Designing a minibinder against a DUF1398 protein

A lysine on a loop marks one edge of this binding site, beside a stretch of surface rich in aromatic rings. The target is a DUF1398 domain-containing protein from Gammaproteobacteria, and the binder is a 64-residue, three-helix protein. All structures and effects on binding here are computed, not measured, and may be mistaken.

Target sequence: MIDINLLKECLNKKVSFPERIRNLSKIGIERYYVDLMKLEITYYSQDGESYVERMPIENLPALANDFNQAKVIEAIRAAQKGEIDYPAFLRNIIAAGTVSYTVYLDGEQVIYVGRKGESHTEKFHF

Starting binder: SKEEEFKKKFKKFMEKLENGKMTKEEAEKAYNEYAKYYLEVVDDPDENHFELMMLYLAIQRFFQ

Modelled complex:
């Protein structure tokens, strides 16, 4: 069972990204799913439990019909270079046709998904 | 301003990384120093983790 208080403590810690991932993994979180249509984040534990939070983001653009992988990659690279912030990143990937992305702690990757199952994967290692 | 100083440091770090002028050890050390400084001056945990996440992922792409 997810300890919601421990999860919130982990999410509020001011730590680097690899430390954040390690802390979440220690309390049993294996992945989290960001639903850009519902504006929700779902944290999934290794034992099959889940916890949903609402994203406090408003005024996002309409979703494009098609998944434009080149534009999604462009937004990711811009964010990696510090050229855009999170709201701009979300706006850009939604406008490029992204409906969700999942951060896989155990799987060490982020997968961005379009409305027809198109995807782009960004891998990482610790 | 300190925001301008952040952007300068970040840009220099990215230039070195993209030009192949850093080892993996140097990049990780610079990331930790940047993360420590950033976390001391920025109060928004979500914004902190996105920028720090994206910077970490950038390093991973260059040293895979």

Every substitution is in the binder. Each mutant is compared with the parent, the best design up to that point.

1. What happens when D43N and F50Q are made together? Loop residue Asp43 forms a salt bridge with target Lys14, while Phe50, in helix 3, rests against target Ala79, Asp85, Tyr86 and Phe89. Computed binding goes down, and the parent stays. The mutant has no reliably modelled placement. Losing either the charge pair or the large nonpolar ring could be responsible.

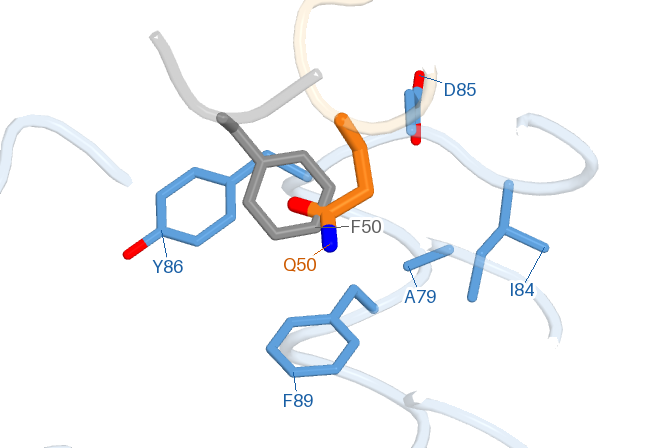
F50Q, overlaid on the parent's pose near target Ala79, Asp85, Tyr86 and Phe89, with the old side chain gray, the new one orange and target residues blue. Throughout, dashed lines are the polar contacts of just the one model drawn; a bond that most other predictions lack is treated as absent in the text.

2. How does V42I fare in the loop, where the backbone of Val42 hydrogen-bonds to target Lys14? Computed binding is about the same, so the parent is kept. Ile42 only grazes that lysine, and the hydrogen bonds from binder Leu39 to target Lys14 and binder His49 to target Val15 disappear, apparently at little cost.

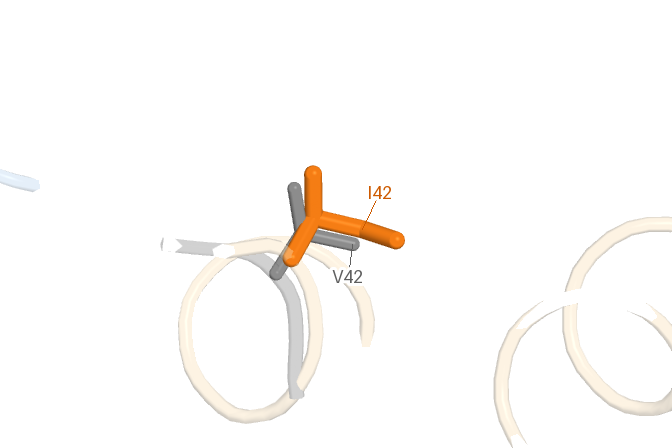
V42I, with no target residue near enough to be drawn.

3. What does F10H do in helix 1, where Phe10 lies against target Lys81 and Gly82? This substitution is expected to enhance affinity, and the mutant becomes the parent. His10 keeps those contacts and adds hydrogen bonds to the backbone of target Gln80 and Gly82. A polar ring probably suits this exposed backbone better than a hydrocarbon one. Binder His49 also shifts its contacts from target Val15 to Phe17 and Tyr32.

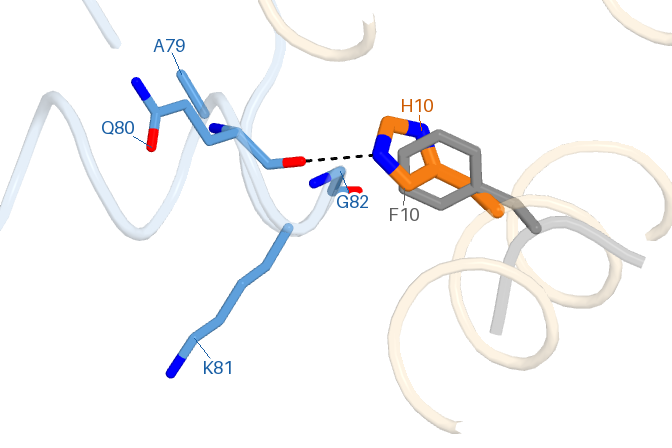
F10H beside target Ala79, Gln80, Lys81 and Gly82.

4. What follows from P45L at the start of helix 3, where Pro45 just brushes target Leu11? The calculation strongly disfavors it, and it is dropped. No dependable pose emerges. So slight a contact hardly explains the result, but proline's rigid backbone may help shape the turn into the helix.

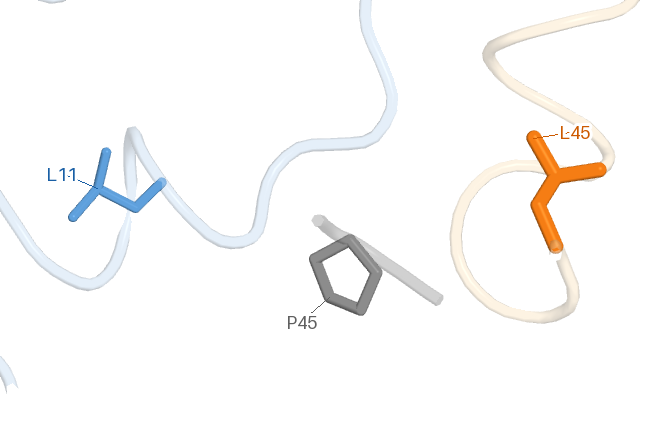
P45L, overlaid on the parent's pose near target Leu11.

5. How does A58V affect helix 3, where Ala58 sits against target Gln80? The mutant underperforms in silico and is set aside. Val58 touches the same glutamine and gains no other partner. Its branched side chain may crowd the spot, and valine also suits helices less well than alanine.

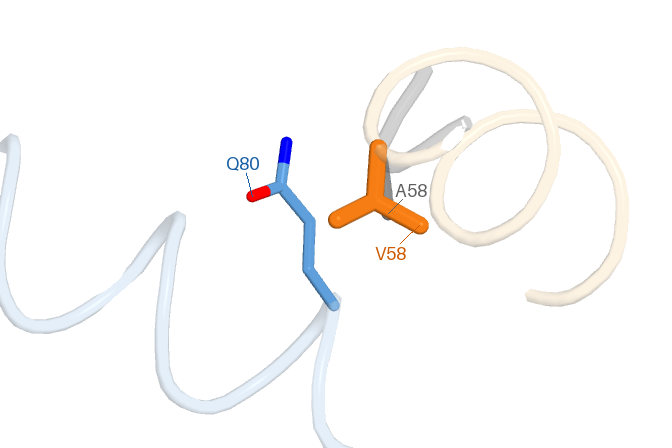
A58V next to target Gln80.

6. What about L57F with A58M? In helix 3, Leu57 contacts target Phe124 and Ala58 contacts target Gln80. Computed binding falls sharply, leaving the parent in place. The mutant cannot be positioned with confidence. Two larger neighbors may keep the helix from settling onto the target, though their effects cannot be separated.

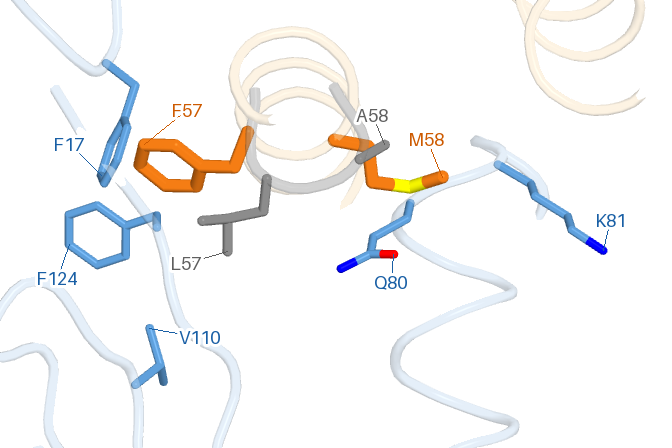
L57F and A58M, overlaid on the parent's pose among target Phe17, Gln80, Lys81, Val110 and Phe124.

7. Where does combining K8E and H49N lead? Lys8, in helix 1, has no lasting target contact. His49, in helix 3, touches target Phe17 and Arg20 and hydrogen-bonds to Arg20 and Tyr32. The mutant outperforms the parent in silico and replaces it. Asn49 retains only the contact and hydrogen bond with Arg20, while Glu8 stays off the interface. A compact amide may suit the arginine, or the charge reversal may help indirectly.

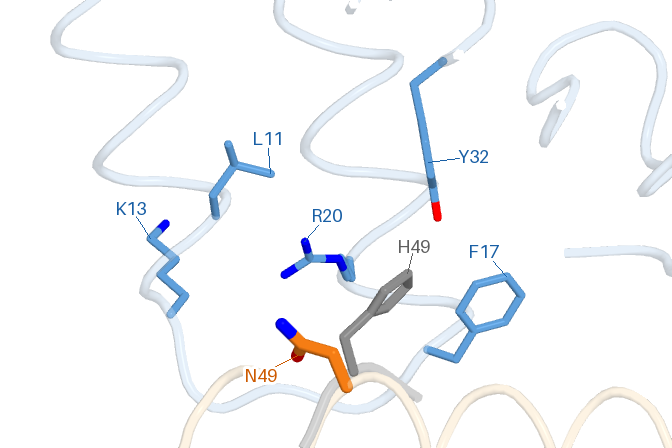
H49N among target Leu11, Lys13, Phe17, Arg20 and Tyr32.

8. What is the effect of H10Y plus V42D? His10 hydrogen-bonds to the backbone of target Gln80 and Gly82, and the Val42 backbone to target Lys14. The pair is expected to reduce affinity greatly and is discarded. Tyr10 keeps the Gln80 bond but loses the one to Gly82, while Asp42 preserves the backbone bond. Tyrosine may be too long here, or a second acid beside binder Asp43 may unsettle the loop.

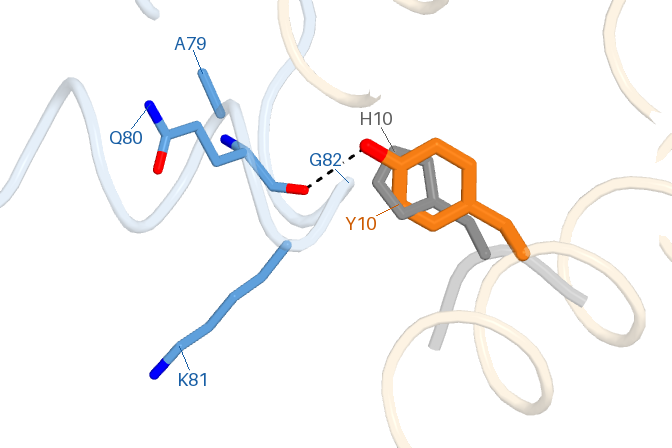
H10Y beside target Ala79, Gln80, Lys81 and Gly82.

9. How do M14I and L39I play out? Met14, in helix 1, touches target Lys81. Leu39, in helix 2, lies against target Lys14 and Val15 and bonds to the lysine through its backbone. Computed binding goes up, and both substitutions are carried forward. The isoleucines keep the same partners. Elsewhere, binder Asp46, Asn48 and Tyr56 gain contacts with target Tyr86, Lys14 and Phe126, respectively, while Asn49 loses its bond to target Arg20. The fit may have subtly shifted, but neither substitution can be credited alone.

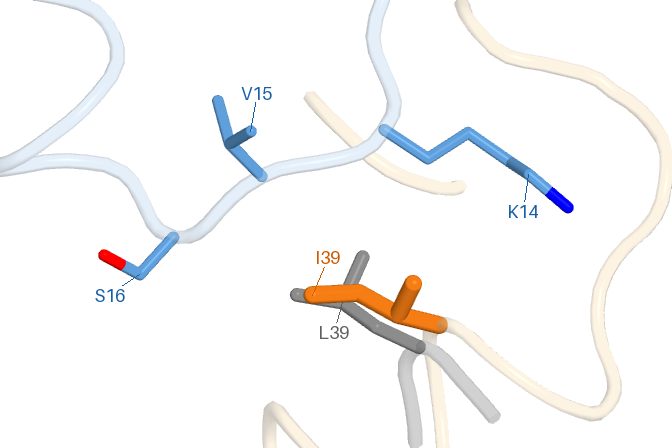
L39I alongside target Lys14, Val15 and Ser16.

10. What comes of H10S and Q60D? His10 bonds to the target backbone at Gln80 and Gly82. Gln60, in helix 3, touches target Phe124 and His125 and bonds to the latter's backbone. The mutant underperforms badly in silico, so the parent stands. Ser10 loses its position's hydrogen bonds and scarcely reaches target Lys81. Asp60 keeps its bond but no longer nestles against His125. Both replacements may simply be too short.

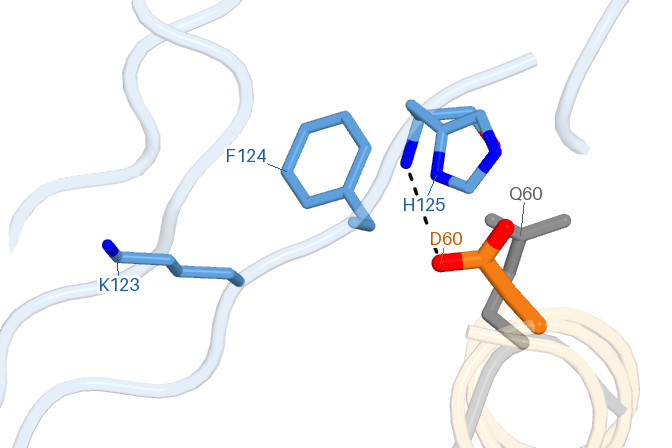
Q60D near target Lys123, Phe124 and His125.

11. How does A58L change things where Ala58 meets target Gln80? It is disfavored by the calculation and not retained. Leu58 still touches Gln80, and binder Glu18 gains a salt bridge with target Lys81, but His10 loses its hydrogen bonds to the target backbone. The extra bulk may nudge the binder out of position.

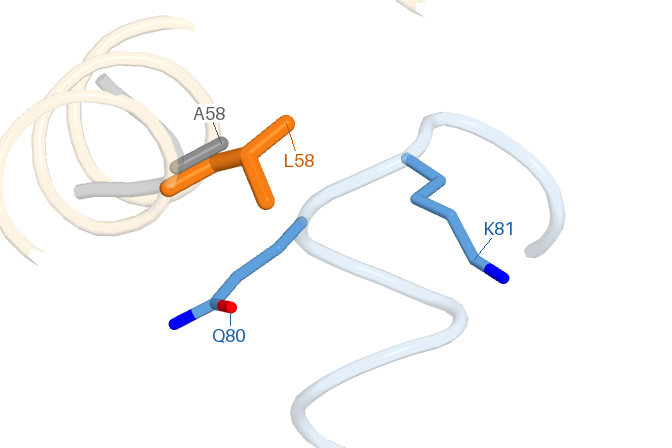
A58L beside target Gln80 and Lys81.

12. What happens in helix 3 with Y56K and L57I? Tyr56 lies against target Phe17, Pro18 and Phe126, and Leu57 against target Phe124. Together the substitutions are expected to reduce affinity, and the parent is unchanged. Lys56 loses Phe17 but keeps the other partners, while Ile57 still meets Phe124. A flexible, charged chain probably covers this nonpolar patch less well than a ring, though the isoleucine may contribute too.

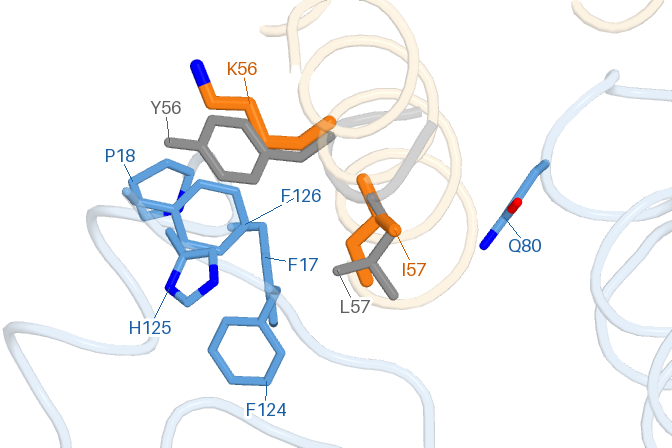
Y56K and L57I among target Phe17, Pro18, Gln80, Phe124, His125 and Phe126.

13. What does M54S do in the middle of helix 3, where Met54 reaches target Ala79, Gln80 and Phe89? Computed binding goes down, and methionine stays. Ser54 makes only glancing contact with Ala79 and Gln80 and none with Phe89. The small polar side chain likely leaves a gap that the long nonpolar one fills.

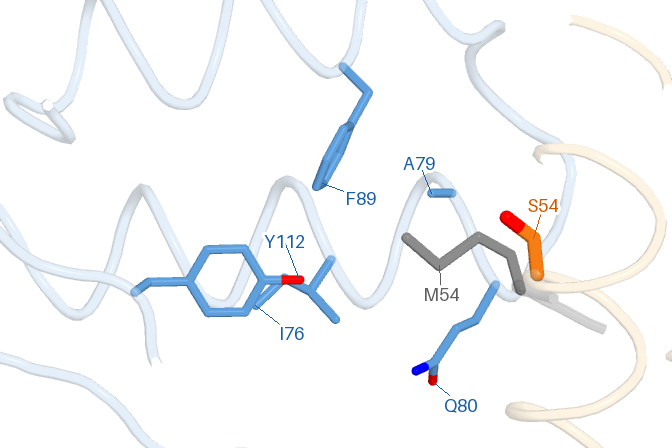
M54S facing target Ile76, Ala79, Gln80, Phe89 and Tyr112.

14. How does E47Y turn out, given that Glu47 in helix 3 sits near the like charge of target Asp85? The mutant underperforms in silico and is left behind. Tyr47 removes that pairing and leans on target Tyr86 and Pro87. However, binder Asp46 loses target Tyr86, and Ile39's hydrogen bond and Asn48's contact with target Lys14 vanish. The local gain seems to cost more elsewhere.

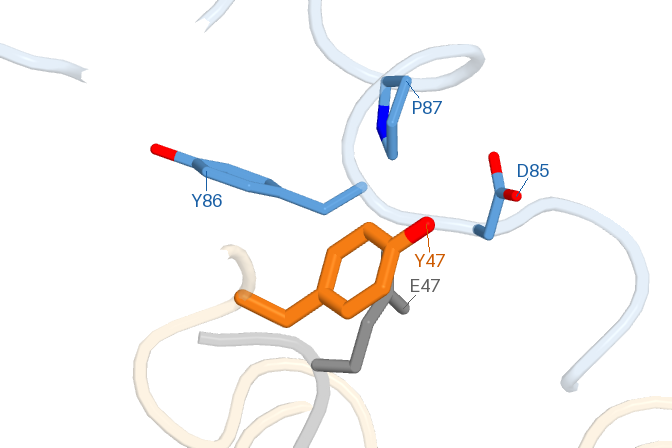
E47Y near target Asp85, Tyr86 and Pro87.

15. What results from F6A in helix 1, where Phe6 makes no persistent contact with the target? The calculation favors this mutant, which becomes the parent. Ala6 is also off the interface, but binder Lys11 now touches target Gly82 and Glu83, and Asn49 regains its bond to target Arg20. The effect appears indirect, perhaps through how helix 1 settles.

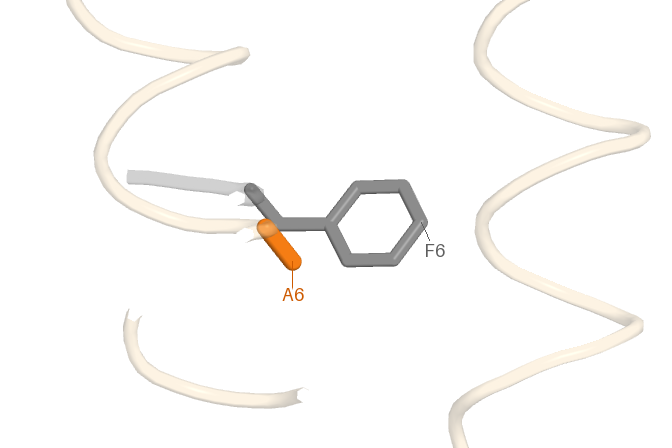
F6A, with no target residue close enough to appear.

16. What about Y38A together with P45L? Tyr38, in helix 2, has no regular target partner, and Pro45 skims target Leu11 and Asn12. Computed binding drops steeply, and neither is kept. Ala38 remains out of contact. Leu45 meets target Asn12 and Lys14, but that lysine loses its bond from binder Ile39 and its salt bridge with Asp43. As in mutant 4, removing proline may distort the turn, though Y38A could add to the loss.

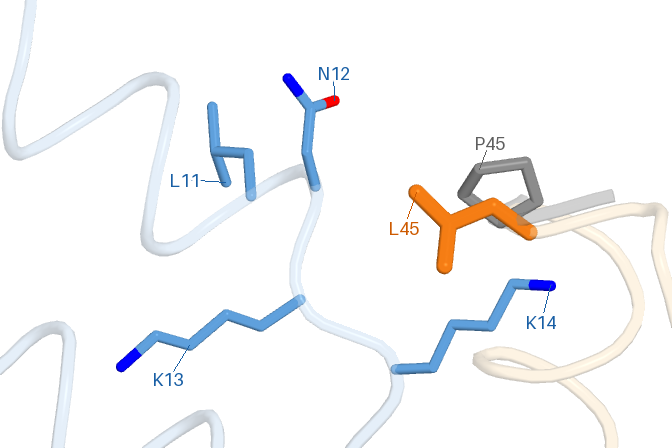
P45L beside target Leu11, Asn12, Lys13 and Lys14.

17. How does A58L behave in the current parent, where Ala58 still touches target Gln80? It is expected to reduce affinity here too, so alanine remains. Leu58 keeps the contact, but binder Lys11 parts from target Gly82 and Glu83, and Asp43 loses its salt bridge to target Lys14. The lost contacts differ from those in mutant 11, yet both cases suggest that bulk here displaces the binder.

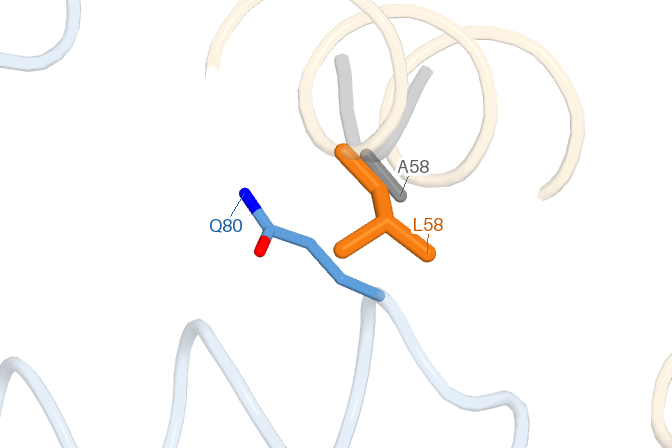
A58L next to target Gln80.

18. What does R61N do near the end of helix 3? Arg61 hydrogen-bonds to target Gln80 and lies against the similarly charged target Arg77. Computed binding is essentially unchanged, and the parent is retained. Asn61 hardly reaches either residue, and binder Lys11 loses its target contacts. Relief from repulsion may offset these losses.

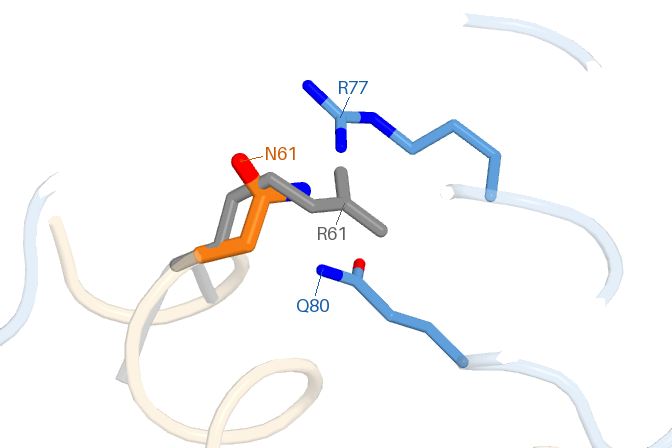
R61N near target Arg77 and Gln80.

19. What follows from F50V with M53L in helix 3? Phe50 contacts target Ala79, Asp85, Tyr86 and Phe89, and Met53 contacts target Phe17. The calculation heavily disfavors the mutant, and the parent stays. Val50 reaches only Tyr86, while Leu53 still touches Phe17. An underfilled pocket at position 50 is a likely cause, consistent with mutant 1, although neither mutant changes that position alone.

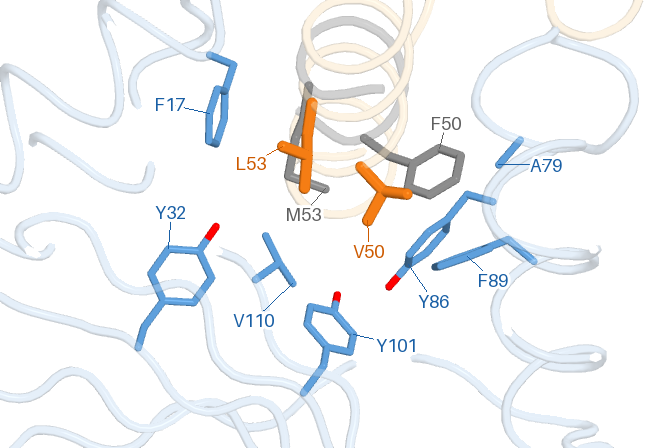
F50V and M53L among target Phe17, Tyr32, Ala79, Tyr86, Phe89, Tyr101 and Val110.

The best design overall is mutant 15, which carries F6A, K8E, F10H, M14I, L39I and H49N. It far outperforms the starting binder in silico, and its interface is predicted with confidence.

Final binder: SKEEEAKEKHKKFIEKLENGKMTKEEAEKAYNEYAKYYIEVVDDPDENNFELMMLYLAIQRFFQ

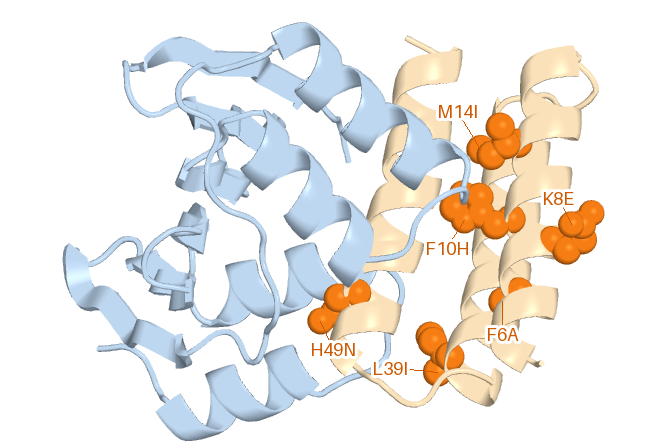
The final complex, with the target pale blue, the binder pale orange and side chains that differ from the start shown as orange spheres.

The predictions favor an interface carried by large, mostly nonpolar side chains on binder helix 3. Phe50 and Met54 cover the target patch around Ala79 and Phe89, Met53 and Tyr56 meet target Phe17, and Leu57 meets target Phe124. The evidence is most direct for Met54, which is tested alone.

Around that core, the predictions favor histidine at binder position 10, bonding to the target backbone at Gln80 and Gly82. The best design also holds target Lys14 with Asp43 and the backbone of Ile39 and Val42, pairs Asn49 with target Arg20, and sets Gln60 against target His125. Away from the interface, alanine is favored over phenylalanine at position 6.

The calculations argue against enlarging Ala58, replacing Pro45 with leucine, putting tyrosine at position 47, or shrinking the nonpolar core. They favor judging each new contact by what it costs the rest of the interface.